The binder covered a mostly helical patch on an archaeal transcriptional repressor, bordered by short strands and loops. This surface offered a mix of nonpolar side chains, tyrosine rings, positive charges and exposed backbone. All structures and binding effects described here were inferred by computation rather than observed.

Target sequence: MIDKAKARRSTRQRRLIVDAVKHSLNHPSASDIYATLADSGIGIATIYRQLSALVEDGEIGSVKYQGEVRYDPIIQPHAHIVCSKCDKIWDVELPKEIKNLAPTNGSFEKLDVDLTWKGVCSDCR

Starting design, a 64-residue minibinder: SAEELEAMMRMLLKNAGKLSPEELRDEAEEMMDFVREYLDEDDSPEIRELYREFTRRFSAALNA

At the start, the binder's first helix ran from the target's K64, V69 and Y71 across Y48 to I44. Its second helix met the target's G43, I44, A45, Y48 and R49. Each variant was built on the template, meaning the best design so far, and every swap was in the binder.

## Variant 1: M11I+L12V

M11I+L12V was predicted to be unfavorable for binding. The binder's M11 had lain against the target's S31, Y34, I44 and Y48, and the shorter, branched isoleucine no longer reached Y34. The new valine sat closer to the target's I44, but farther along the helix the binder lost hydrogen bonds to the target's Y48 and Y71. Branching near the backbone may have changed how the helix sat. The starting design remained the template.

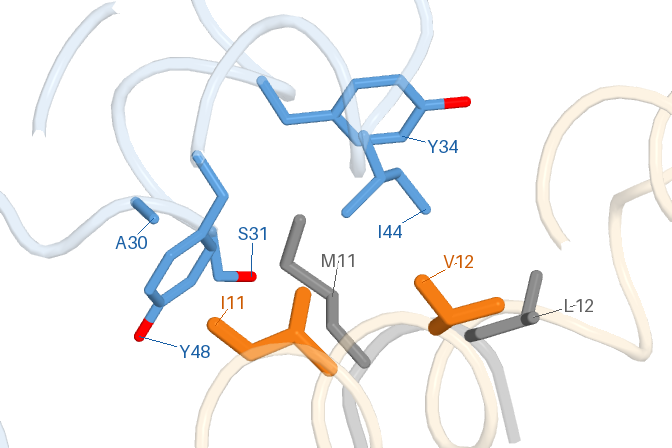
M11I+L12V near the target's S31, Y34, I44 and Y48, with old side chains in gray, new ones in orange and target residues in blue. The close-ups each come from a single predicted structure, whose polar contacts are dashed; the description keeps to bonds found in a majority of the models.

## Variant 2: M31F+D33H+F34N

Relative to the template, M31F+D33H+F34N was predicted to bind far worse. In the second helix, the binder's M31 had touched the target's I44 and A45, its F34 had covered Y48 and R49, and its D33 had grazed R49. The variant could not be placed reliably, so its contacts were unknown. Crowding at position 31 and loss of the ring at 34 were both plausible causes.

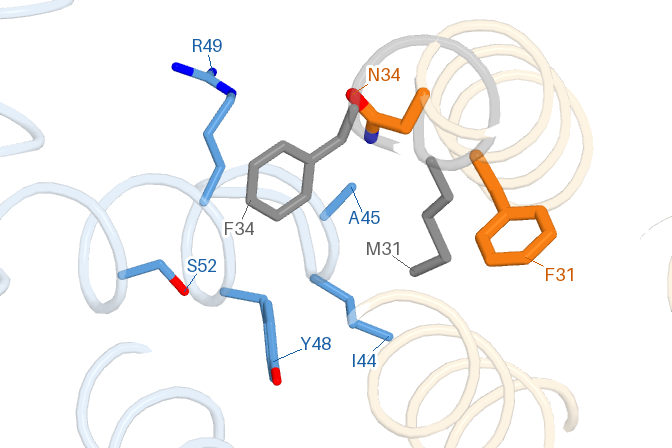
M31F and F34N with the target's I44, A45, Y48 and R49.

## Variant 3: M31A+D42N

M31A+D42N improved predicted binding. Alanine only brushed the target's A45, giving up most of the methionine's contact, while the binder's loop position 42 stayed off the interface. Meanwhile, the binder's M8 reached the target's A45 and its E4 gained a hydrogen bond to S52, although its A7 lost a backbone hydrogen bond to Y48. A smaller residue at 31 may have let the helices settle differently, but neither swap was tested alone. Both entered the template.

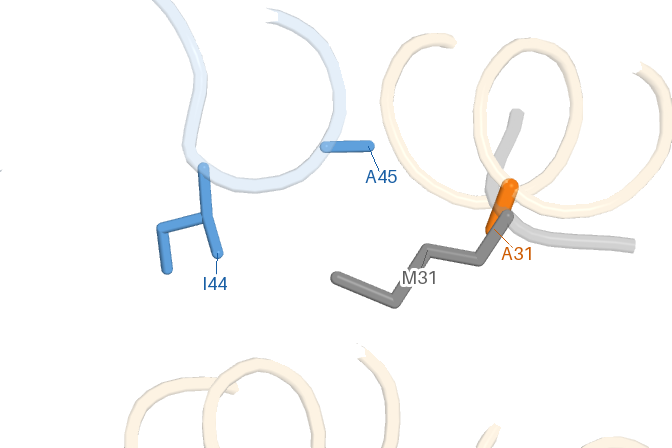
M31A beside the target's I44 and A45.

## Variant 4: M11Q+E23Q

M11Q+E23Q appeared in the prediction to impair binding. Glutamine at binder position 11 gained a hydrogen bond to the target's Y48 but lost methionine's contact with Y34, and the binder's E4 came away from the target's S52. Position 23 had no lasting contact before or after, though its swap removed a negative charge. The swaps' effects could not be separated, and neither was kept.

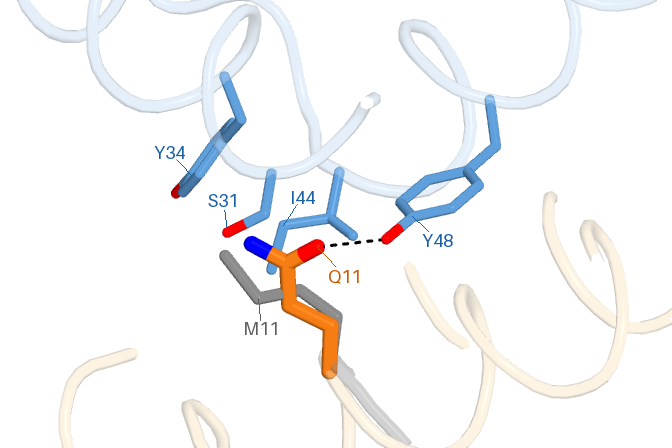
M11Q among the target's S31, Y34, I44 and Y48.

## Variant 5: S1H+F34W

S1H+F34W was computed to be about neutral for binding. In the template, the binder's F34 rested against the target's Y48, R49 and S52, and tryptophan met the same residues. Either ring offers a flat face suited to tyrosine and arginine neighbors. Histidine at the binder's tip only skimmed the target's S52. The template was unchanged.

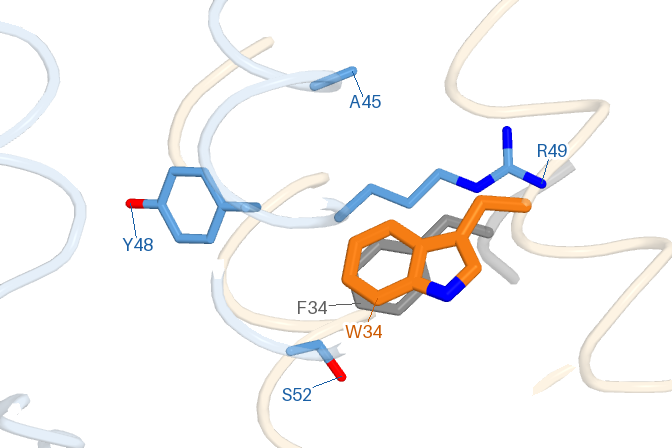
F34W against the target's Y48, R49 and S52.

## Variant 6: M11K+E30D

Compared with the template, M11K+E30D was expected to bind far worse. Lysine formed a hydrogen bond to the target's S31 but left Y48, and it put a charge beside the nonpolar I44. The binder's E30 had touched the target's A45 and formed a salt bridge with R49, whereas the shorter aspartate made only a backbone hydrogen bond to R49. Either swap could have been costly, and both were discarded.

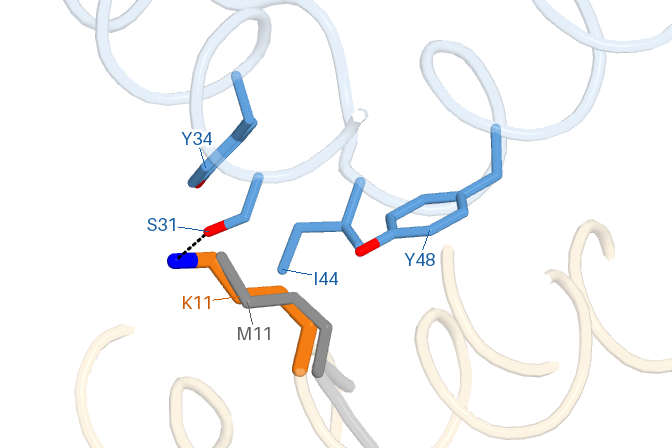
M11K among the target's S31, Y34, I44 and Y48.

## Variant 7: E4P+M11Q+F34W

E4P+M11Q+F34W had little net effect on predicted binding. Proline gave up the hydrogen bonds from the binder's E4 to the target's S52 and Y71, though it still touched S52. Glutamine kept contact with the target's I44 and Y48, and tryptophan kept the phenylalanine's partners. The bonds from E4 therefore seemed dispensable in this combination, and proline is often tolerated in a helix's first turn. The template stayed.

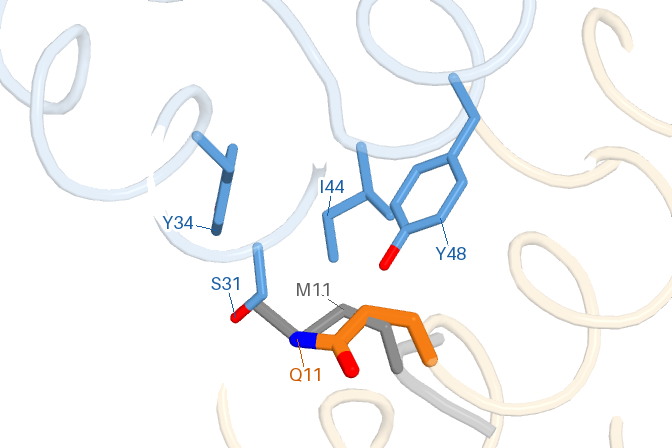
M11Q with the target's S31, Y34, I44 and Y48.

## Variant 8: E4R+E27D+F34L

E4R+E27D+F34L appeared to impair modelled binding severely. Arginine kept a hydrogen bond to the target's Y71 but lost S52, and the neighboring binder E3 lost its salt bridge to K64. Aspartate at 27 still bonded to the target's backbone at I44 and A45, adding T46, but no longer nestled against I44. Leucine at 34 retained only the target's R49. With the binder's A7 also leaving the target's Y48, poorer coverage of that ring was one possible cause. The variant was dropped.

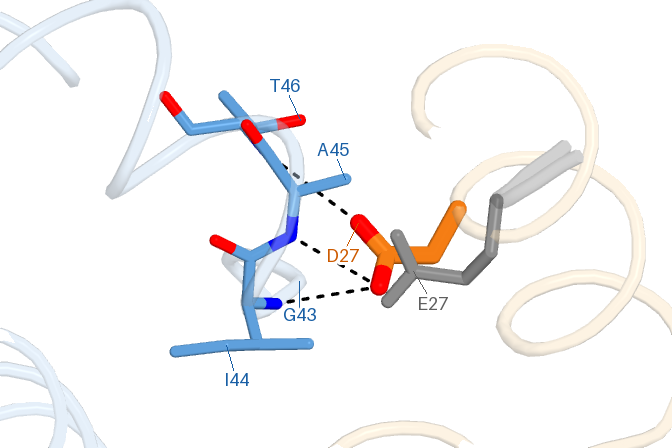
E27D near the target's G43, I44, A45 and T46.

## Variant 9: A7M+E27Q+F34W

A7M+E27Q+F34W was predicted to be unfavorable for binding. The binder's E27 had accepted hydrogen bonds from the target's backbone at I44 and A45, where a helix begins and a negative charge is typically welcome. Neutral glutamine lost the A45 bond, although it gained one to the target's Y34. Methionine at 7 still touched the target's Y48, while tryptophan missed S52. The lost charge or the added bulk at 7 may have mattered, and the template was retained.

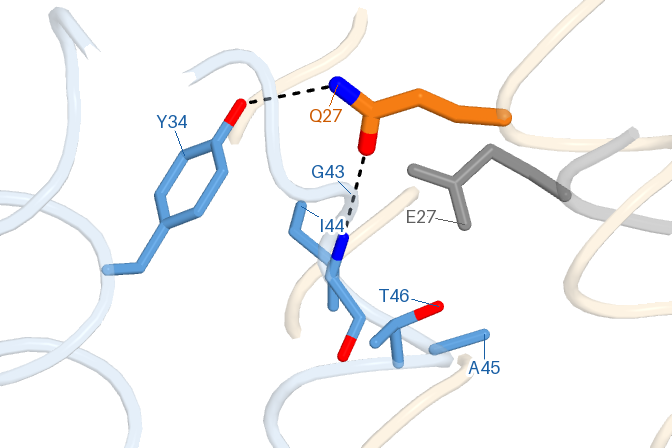
E27Q near the target's Y34, G43, I44 and A45.

## Variant 10: S1G+F34W

Relative to the template, S1G+F34W probably bound about the same, according to the prediction. Tryptophan again covered the target's Y48, R49 and S52, and glycine at the binder's tip made only glancing contact with S52. The binder's E4 lost its hydrogen bonds to the target's S52 and Y71 without evident cost, another sign that they were not essential. Neither swap was adopted.

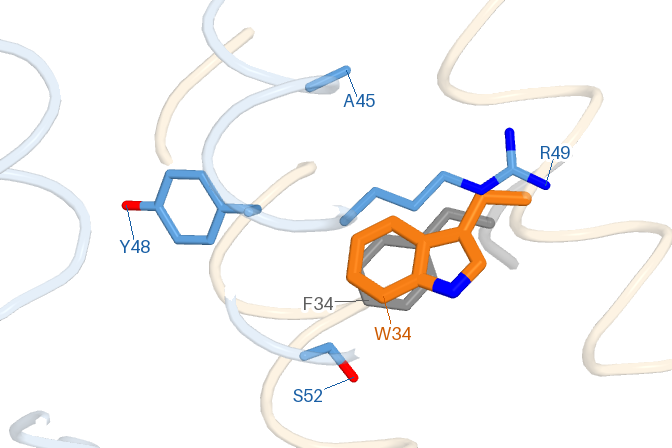
F34W beside the target's Y48, R49 and S52.

## Variant 11: E4L+A7V

E4L+A7V weakened predicted binding. Leucine touched the target's Y48 in place of the glutamate's partners, S52, V69 and Y71, and the binder's E3 loosened from the target's K64. Valine, like alanine before it, lay against the target's Y48. Since other variants had tolerated losing the bonds from E4, extra bulk around this tyrosine seemed a likelier explanation. The template stood.

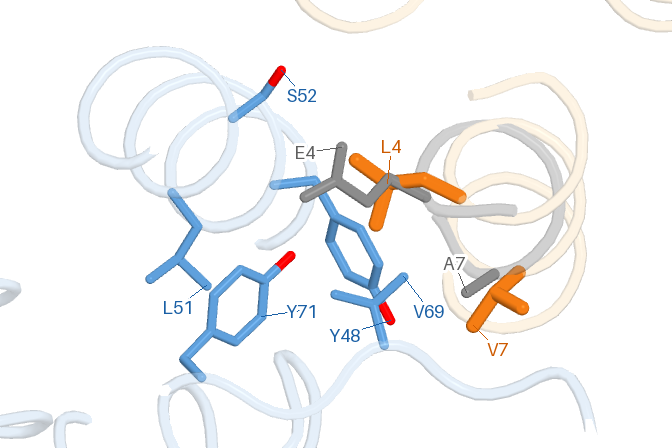
E4L+A7V near the target's Y48, S52, V69 and Y71.

## Variant 12: E3I+M11Q+F34W

E3I+M11Q+F34W appeared to improve computed binding to the target. Isoleucine gave up the salt bridge to the target's K64 but lay against both K64 and V69, a reasonable match for lysine's hydrocarbon stem and a nonpolar valine. Glutamine touched the target's I44 and hydrogen-bonded to Y48, tryptophan kept the ring contacts, and the binder's S1 gained a backbone hydrogen bond to the target's S52.

M11Q and F34W had been neutral alongside E4P, which hinted at a role for E3I. That comparison also differed at position 4, however, so the credit stayed with the combination. All three swaps entered the template.

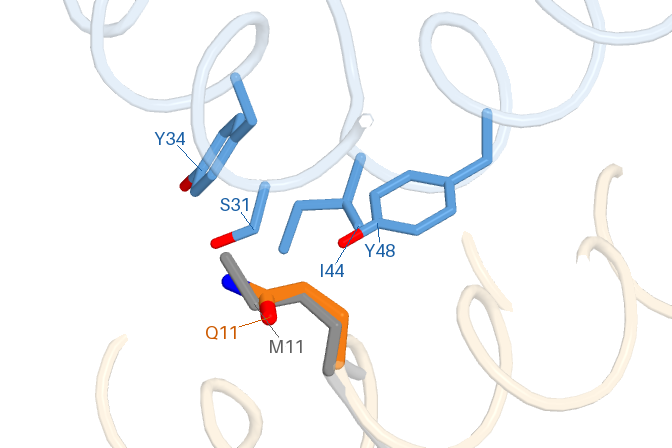
M11Q near the target's I44 and Y48, with S31 and Y34 also drawn.

## Variant 13: A7G+E37G

A7G+E37G was computed to be roughly neutral for binding. Glycine at 7 made only faint contact with the target's Y48, and the binder's Q11 lost its hydrogen bond to that tyrosine. Glycine at 37 removed a salt bridge to the target's R49. That bridge may have been worth little because the binder's E30 also paired with the arginine. The template was kept.

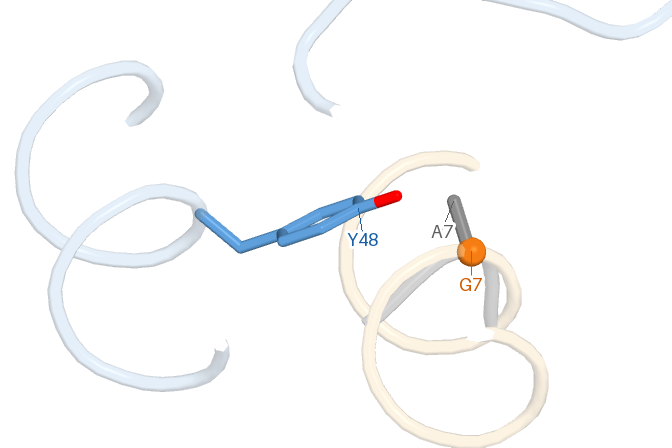
A7G beside the target's Y48.

## Variant 14: E30L+E37K

Against the template, E30L+E37K was expected to bind worse. Both binder glutamates had formed salt bridges with the target's R49. Leucine only grazed the target's A45, T46 and R49, and lysine found no lasting partner. Because removing E37 had been tolerated, the loss of E30 or the new positive charge near the arginine was the likelier cause. The swaps were set aside.

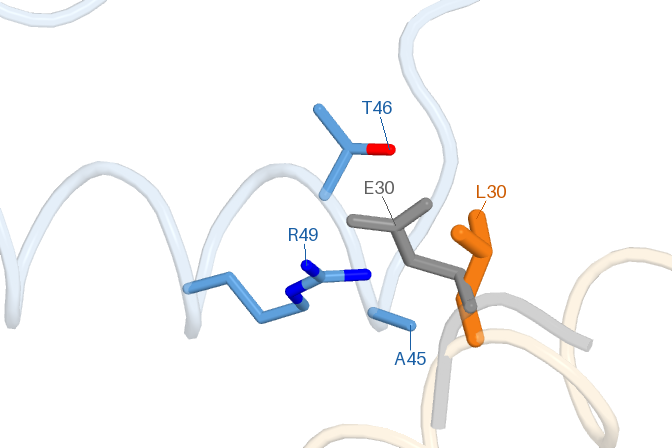
E30L near the target's A45, T46 and R49.

## Variant 15: A31D+D33N+E37R

A31D+D33N+E37R greatly weakened predicted binding. No dependable placement emerged, so only the old contacts could guide interpretation. Aspartate replaced a small nonpolar residue beside the target's A45, where a charge might have been partly buried. The other swaps removed acids near the target's R49 and added a like charge. Any of these could have contributed, and none was kept.

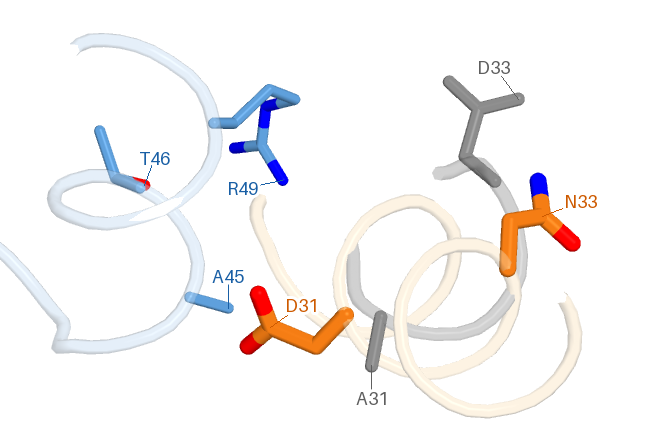
A31D and D33N with the target's A45, T46 and R49.

## Variant 16: Q11N+E30D

Q11N+E30D appeared in the prediction to impair binding. Each swap shortened a side chain by one carbon while keeping its chemistry. Asparagine preserved the contacts with the target's I44 and Y48, including the hydrogen bond. Aspartate lost the salt bridge to the target's R49 and only brushed A45, suggesting that position 30 needed reach as well as charge, though it was not tested alone. The template stayed.

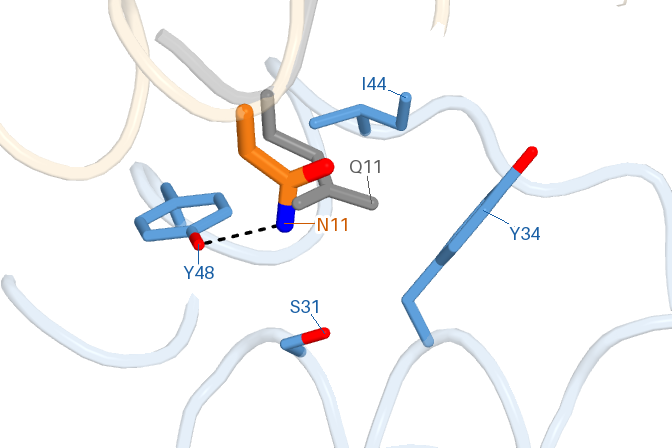
Q11N among the target's S31, Y34, I44 and Y48.

## What the predictions favored

The best design was variant 12, carrying E3I+M11Q+M31A+F34W+D42N. It was predicted to bind far better than the starting design, with a confidently modelled interface.

Final sequence: SAIELEAMMRQLLKNAGKLSPEELRDEAEEAMDWVREYLDENDSPEIRELYREFTRRFSAALNA

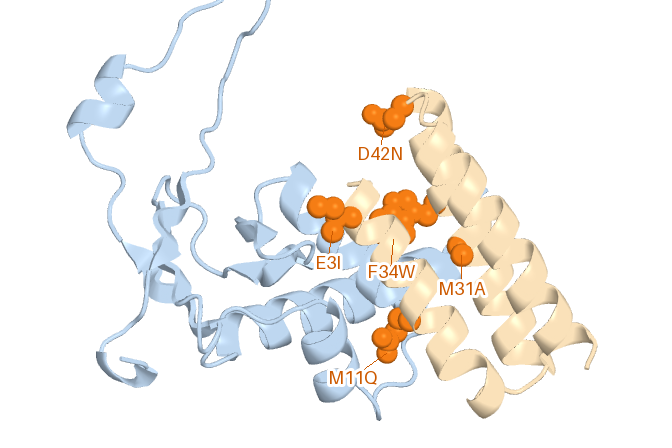
The final complex, with the target in pale blue, the binder in pale orange and side chains that differ from the start as orange spheres.

The predictions favored covering the target's I44, A45 and Y48, with acids placed along the edge of that patch. Since swaps always came in groups, each preference was an inference. In the binder's first helix, M8, L12 and N15 supplied close contact, and position 11 accepted methionine or glutamine. Position 7 did best when small. Isoleucine at 3 suited the target's K64 and V69, while the hydrogen bonds from the binder's E4 seemed optional.

In the second helix, the predictions favored glutamate at 27 for the target's exposed backbone and at 30 for its R49, with E37 more dispensable. They also favored alanine at 31 and an aromatic ring at 34, either phenylalanine or tryptophan. The changes to avoid were those seen only in variants with poorer predicted binding: shortening or neutralizing E27 or E30, adding bulk at 7, placing a large ring or a charge at 31, removing the ring at 34, and introducing positive charge at 4, 11 or 37.